The site on this target, a sugar ABC transporter permease from Cyanophyceae, poses a mixed chemical problem. An exposed strand edge offers backbone hydrogen bonds, a helix runs alongside it, and the hydrophobic side chains between them are bordered by glutamates, lysines and an arginine. A binder has to cover the greasy part while accommodating the charges.

The target sequence is: MTTVSTVTFTISVNDPELDAEEKQEIVQNLLNQLSNLEEVERVERTQDQNPEAGSKPGIAFLVGKLTAEVSIKNVKAFLGFLGDRLGNKPIKILVEANNKKIEIEASSRQELLEAERAVKEILASL

The starting binder, a 90-residue minibinder, is: SPELEELVEQALRLARALVRRGPDGRLRAPPGRVIRVESPEGRLRIEPTSDAPVPPPRVERLGPDRVRVTYSAEDGRALVVELERLRRRQ

All structures and binding outcomes here are computer predictions, and none is a measurement.

The binder pairs its third strand with the target's edge, Arg36 against Glu103 and Glu38 against Lys101, and lays its first helix across the target's helix. From here on, mutated residues are the binder's, and all residues numbered 99 or above are the target's. Each design is made from the baseline, the best sequence so far, and compared with it.

We begin with arginine in place of Leu14, phenylalanine in place of Leu18 and arginine in place of Glu38. The leucines rest on the target helix, Leu14 against Glu121 and Ile122 and Leu18 against Ala118, while Glu38 pairs with Lys101. Predicted affinity falls, and the binder has no reliable placement. Charge and bulk may both be awkward between the helices, though the mutations cannot be judged separately.

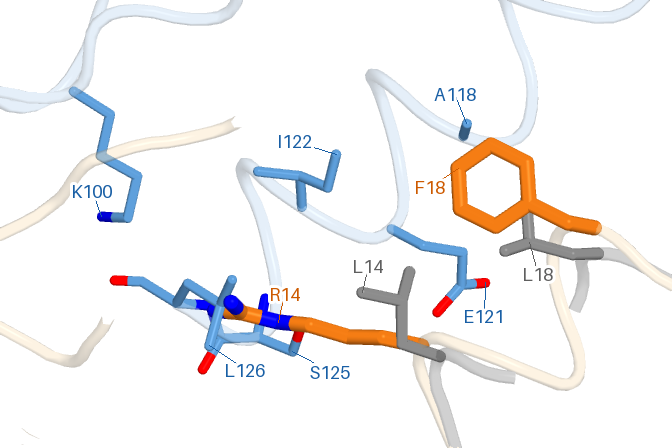
Arg14 and Phe18 overlaid on the baseline pose near Ala118, Glu121 and Ile122, with old side chains gray, new ones orange and target residues blue. Throughout, dashed lines are the polar contacts of just the one model drawn; some don't hold up in repeat predictions, and the text doesn't count them.

Next come histidine in place of Pro30, a loop residue touching Glu114, and lysine in place of Val37, which sits against Ile102 and Ile122. Predicted binding is weaker, with the docking uncertain. A lysine between isoleucines would probably shed water without finding a countercharge.

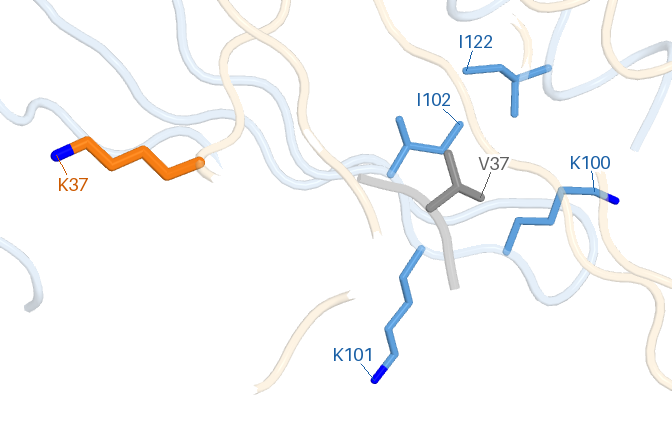
Lys37 overlaid on the baseline pose near Ile102 and Ile122.

Another design has proline in place of Val34, alanine in place of Val37 and proline in place of Thr49. Val34 makes a backbone hydrogen bond with Glu105, Val37 meets the isoleucines, and Thr49 has no lasting target contact. Predicted affinity rises, and all three mutations enter the baseline. Pro34 gives up that bond and only grazes Glu103, Ala37 still touches both isoleucines, and Pro49 makes no steady contact. Meanwhile, the binder's Arg33 leaves Ala115 and forms salt bridges with Glu105 and Glu111. A reshaped loop or a closer strand fit could explain the gain, but no mutation is isolated.

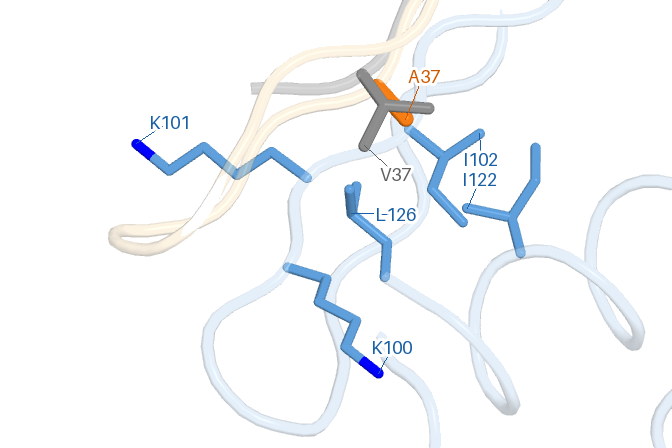
Ala37 in place of valine, beside Ile102 and Ile122.

On this baseline we try tryptophan in place of Leu14 and serine in place of Ala37, both of which touch Ile122. The predicted effect is strongly negative, and no dependable complex emerges. The indole may crowd the helix, and the serine hydroxyl may lack a partner among the isoleucines.

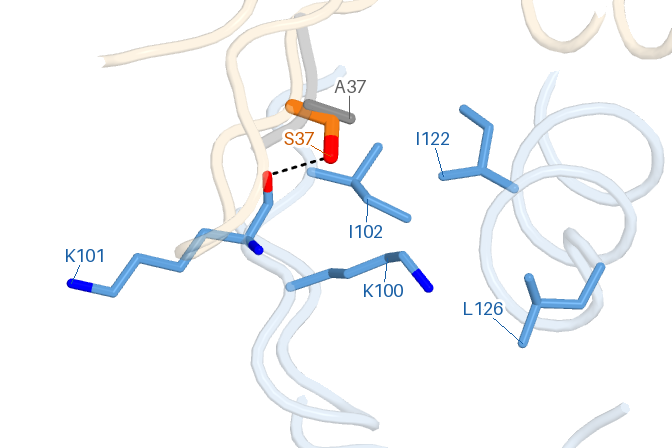
Ser37 with Ile102, Ile122 and Leu126.

Now take glutamine in place of Arg20, valine in place of Arg43 and valine in place of Leu44. Arg20 lies against the like-charged Arg117, Arg43 brushes Leu126, and Leu44 contacts Ile122. By the model, this design is less likely to bind. Gln20 still touches Arg117, but Val43 has no steady partner, Val44 trades Ile122 for Leu126, and the Arg33 salt bridge to Glu105 disappears. Those losses seem to outweigh any relief of repulsion.

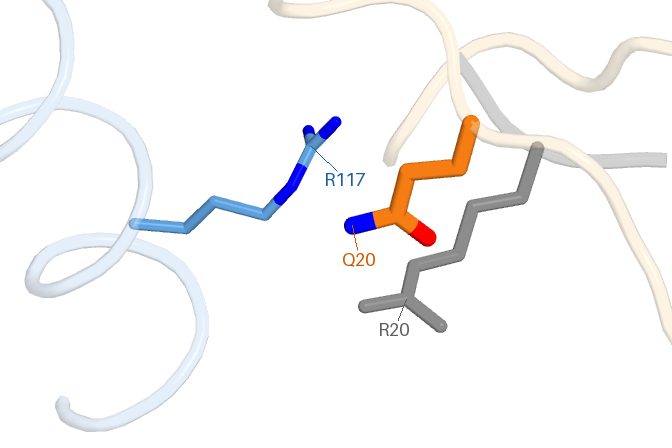
Gln20 beside Arg117.

Glutamine goes in place of both Arg33 and Ala37. Besides bridging the glutamates, Arg33 hydrogen-bonds to Ser107, while Ala37 faces the isoleucines. Predicted affinity falls sharply and the binding geometry is unresolved. A neutral amide cannot form salt bridges at 33, and is probably too long and polar at 37.

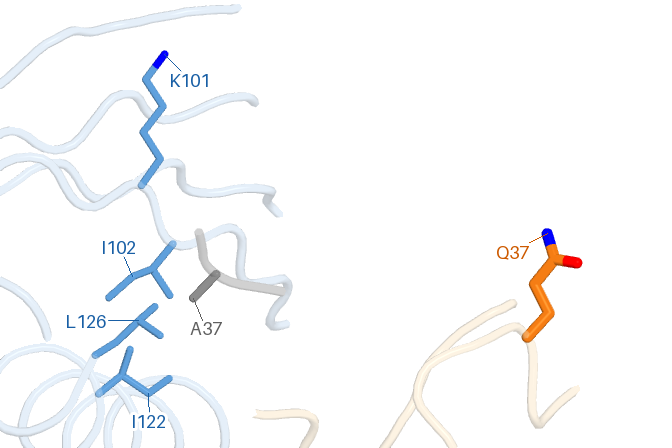
Gln37 overlaid on the baseline pose near Ile102 and Ile122.

The following design combines leucine in place of Arg33, the partner of Glu105 and Glu111, with methionine in place of Leu83, which just reaches Leu126. Predicted binding is much weaker, without a trustworthy arrangement. Since the Leu83 contact is marginal, the lost charge at 33 is the likelier cause.

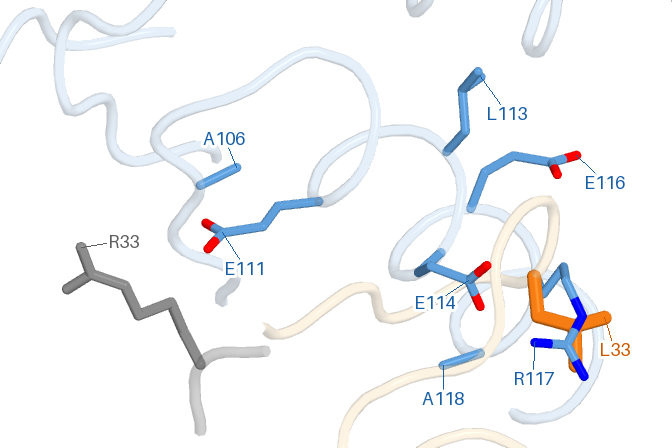
Leu33 overlaid on the baseline pose near Ala106, Glu111 and Glu114.

Leucine in place of Arg33 recurs, with lysine in place of Arg20 and glutamate in place of Ala37. These positions face the glutamate pair, Arg117 and the isoleucines, respectively. The model finds binding far less likely and cannot settle on a placement. Removing a paired charge while pushing an unpaired one into a hydrophobic spot is plausibly costly on both counts.

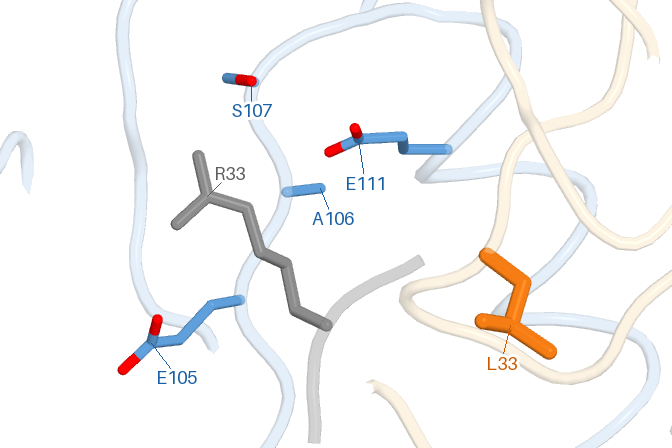
Leu33 overlaid on the baseline pose near Glu105, Ser107 and Glu111.

Consider valine in place of Leu18, which covers Ala118, and histidine in place of Arg36, which pairs with Glu103. The predicted effect is negative. His36 preserves the backbone bond, but Val18 loses steady contact with the target. On the binder's helix, Ala17 also parts from Glu121, while Arg13 gains a salt bridge to it. Valine may be too short for the gap above a small alanine, and the new ion pair apparently does not compensate.

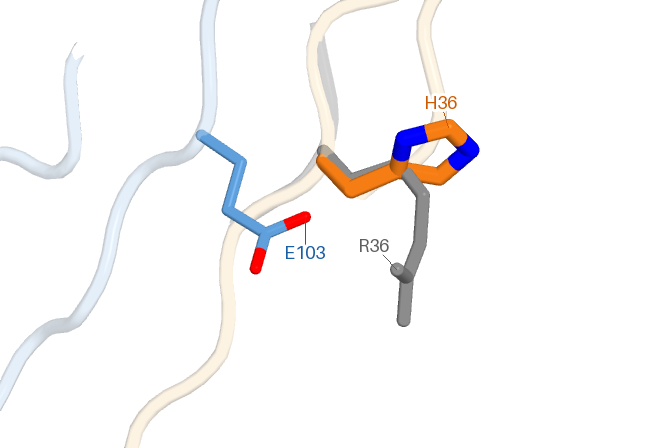
His36 opposite Glu103.

Isoleucine then goes in place of both Leu14, which contacts Glu121 and Ile122, and Ser39, which contacts Lys100 and Leu126. Predicted affinity falls a long way. Ile39 keeps the serine's neighbors, but Ile14 shifts to Leu126 and the binder's Ala17 loses its backbone hydrogen bond to Arg117. This suggests a displaced helix, so shape may matter as well as hydrophobicity.

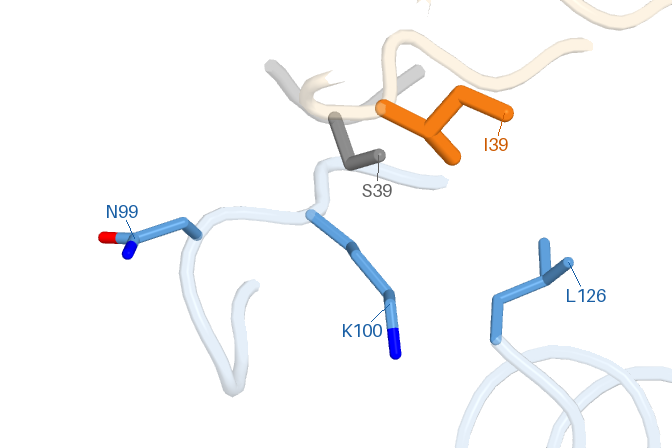
Ile39 among Asn99, Lys100 and Leu126.

The binder's helix next receives glutamate in place of Arg13, tryptophan in place of Leu14 and leucine in place of Ala17. Arg13 skims Ser125, Leu14 meets Glu121 and Ile122, and Ala17 touches Arg117 and Glu121. Predicted binding is far weaker, and the orientation is uncertain. The larger side chains could wedge the helices apart, while Glu13 adds negative charge near Glu121.

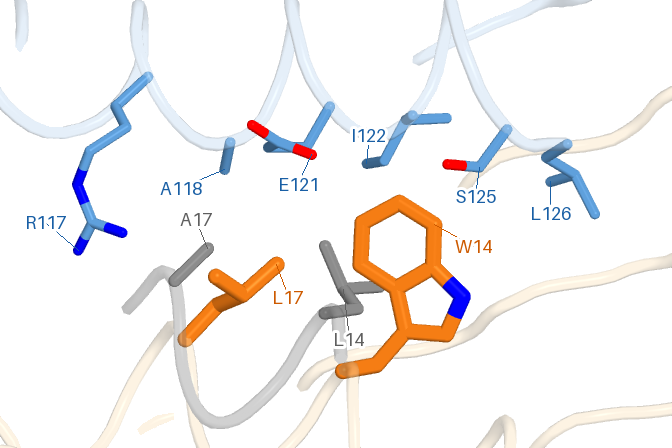
Trp14 and Leu17 with Arg117, Glu121 and Ile122.

We turn to glutamine in place of Ser39, beside Lys100 and Leu126, and tryptophan in place of Leu44, against Ile122. This design is much less likely to bind, by the model, which gives no convincing complex. Both replacements are larger, so crowding near the end of the target helix is a reasonable guess.

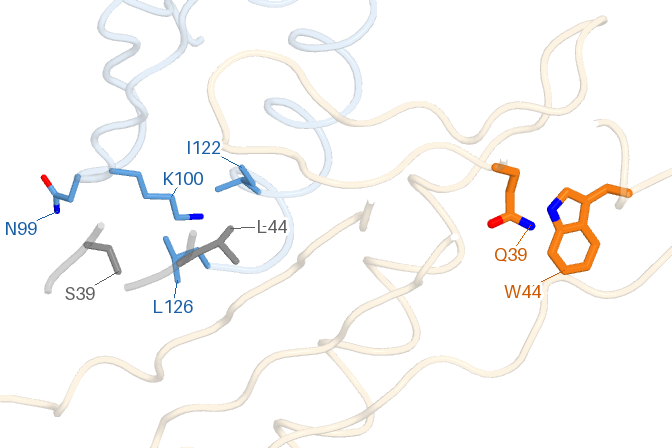
Gln39 and Trp44 overlaid on the baseline pose near Lys100, Ile122 and Leu126.

Another pairing is asparagine in place of Arg20, next to Arg117, and glutamine in place of Arg43, at the fringe of Leu126. The predicted effect is large and negative, with no secure docking. The baseline contacts do not explain so big a loss, although removing positive charge might weaken attraction to this glutamate-rich surface.

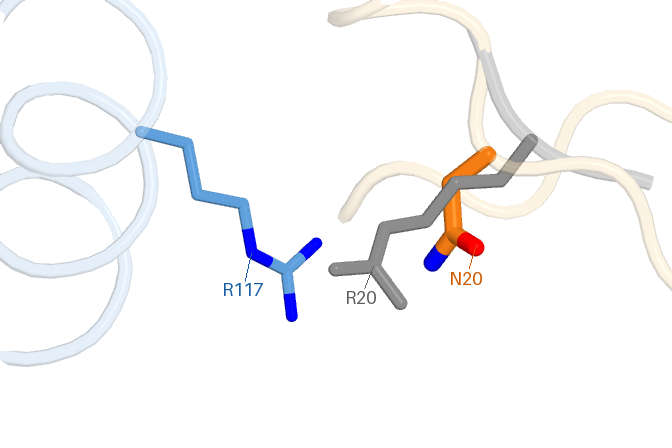
Asn20 near Arg117.

Serine in place of Pro30, lysine in place of Glu38 and asparagine in place of Pro40 alter the residues facing Glu114, Lys101 and Asn99, respectively. Predicted affinity falls steeply, leaving the placement in doubt. Losing the prolines may loosen their loops, and Lys38 puts a positive charge opposite a lysine.

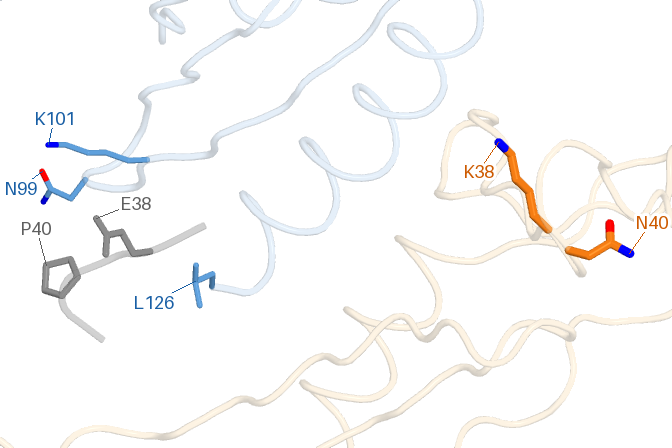
Lys38 and Asn40 overlaid on the baseline pose near Asn99 and Lys101.

Then come alanine in place of Leu14, glutamate in place of Arg20 and leucine in place of Glu38, at the contacts with Ile122, Arg117 and Lys101, respectively. Predicted binding is much weaker, and no well-defined complex forms. Alanine probably leaves Ile122 poorly covered, and any attraction between Glu20 and Arg117 does not rescue the combination.

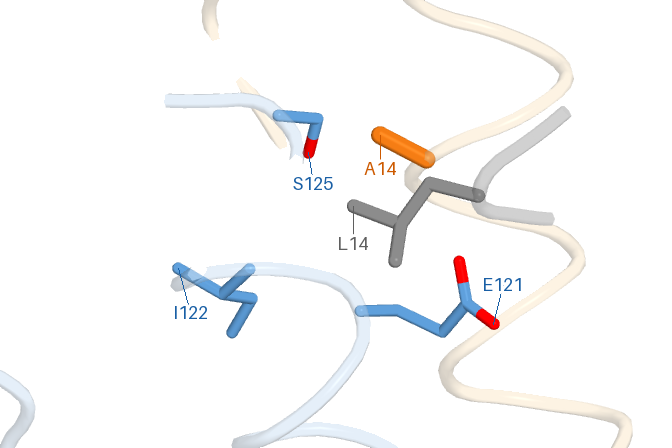
Ala14 overlaid on the baseline pose near Glu121, Ile122 and Ser125.

A chemically mild design uses methionine in place of Pro30, against Glu114, and leucine in place of Ile35, against Ile104. The model rates binding far less likely and leaves the fit unresolved. Both positions stay nonpolar, so the cause may be conformational: proline restrains a loop, and isoleucine favors a strand more than leucine does.

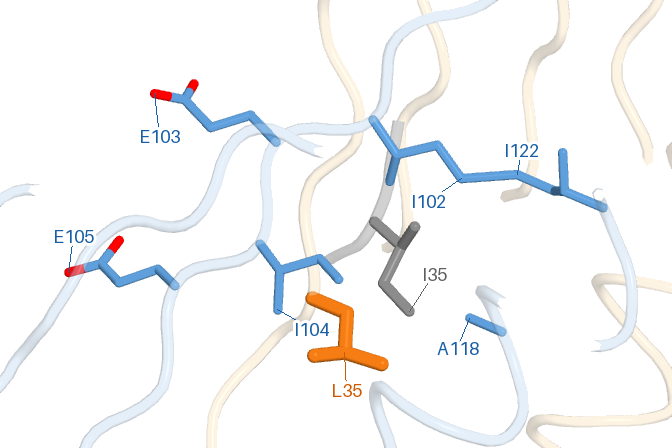
Leu35 with Ile102, Ile104 and Ala118.

Along the paired strand we put histidine in place of Glu38, opposite Lys101, and glutamate in place of Ser39, near Lys100 and Leu126. The predicted effect is heavily negative, with no reliable binding mode. Moving the acid along by one residue turns it to the strand's other face, where Leu126 may make it a poor fit.

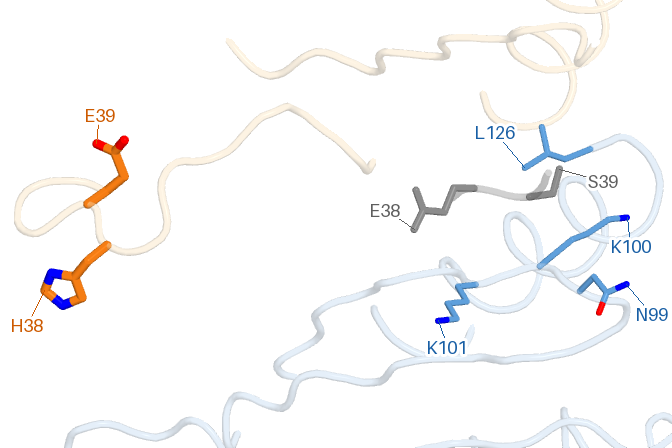
His38 and Glu39 overlaid on the baseline pose near Lys100, Lys101 and Leu126.

Next are arginine in place of Glu6, which has no persistent target contact, and tyrosine in place of Gly42, which scarcely reaches Leu126. Predicted affinity rises sharply, and both mutations join the baseline. Tyr42 now lies against Leu126, while Arg6 still has no steady partner. The ring plausibly covers hydrophobic surface that glycine left open, though the charge reversal may help at longer range and the two are not tested apart.

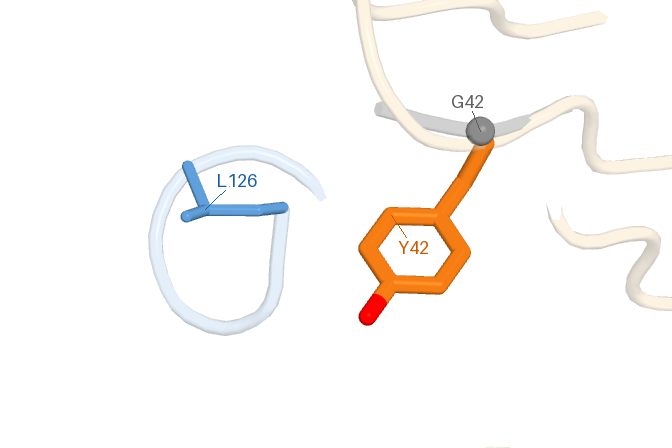
Tyr42 against Leu126.

That design is the best of the run, with a confidently modelled interface and much stronger predicted binding than the start. It carries Arg6, Pro34, Ala37, Tyr42 and Pro49.

Its sequence is: SPELERLVEQALRLARALVRRGPDGRLRAPPGRPIRAESPEYRLRIEPPSDAPVPPPRVERLGPDRVRVTYSAEDGRALVVELERLRRRQ

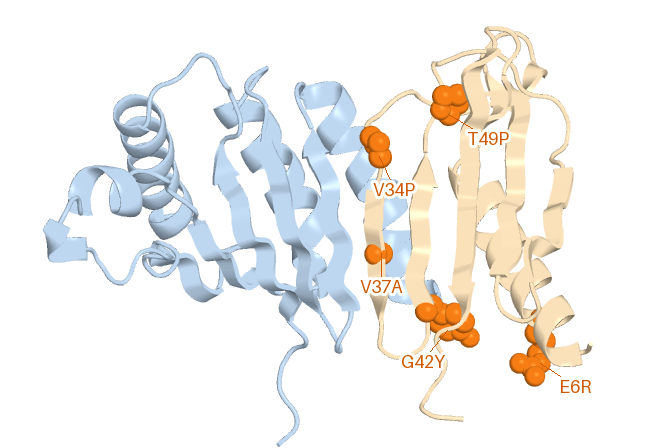
The final complex, with the target pale blue, the binder pale orange and side chains that differ from the start as orange spheres.

The predictions favor a binder that pairs with the target's strand through the backbone of positions 36 and 38, then covers the adjoining hydrophobic surface with well-sized side chains. That means Ile35 against Ile104, a small nonpolar residue at 37 against Ile102 and Ile122, leucines at 14 and 44 against Ile122, and leucine at 18 over Ala118. At the rim they favor tyrosine at 42 against Leu126 and arginine at 33 between Glu105 and Glu111. Arg20 also appears worth keeping despite its neighbor Arg117, since it forms a salt bridge with Glu114 in the final model.

Designs fare worse in the predictions when they put polar or charged groups at 37, enlarge Ala17 or Ser39, or replace the interface leucines, Arg33, Glu38 or the prolines at 30 and 40. Every design changes several residues at once, so these preferences are inferences from combinations.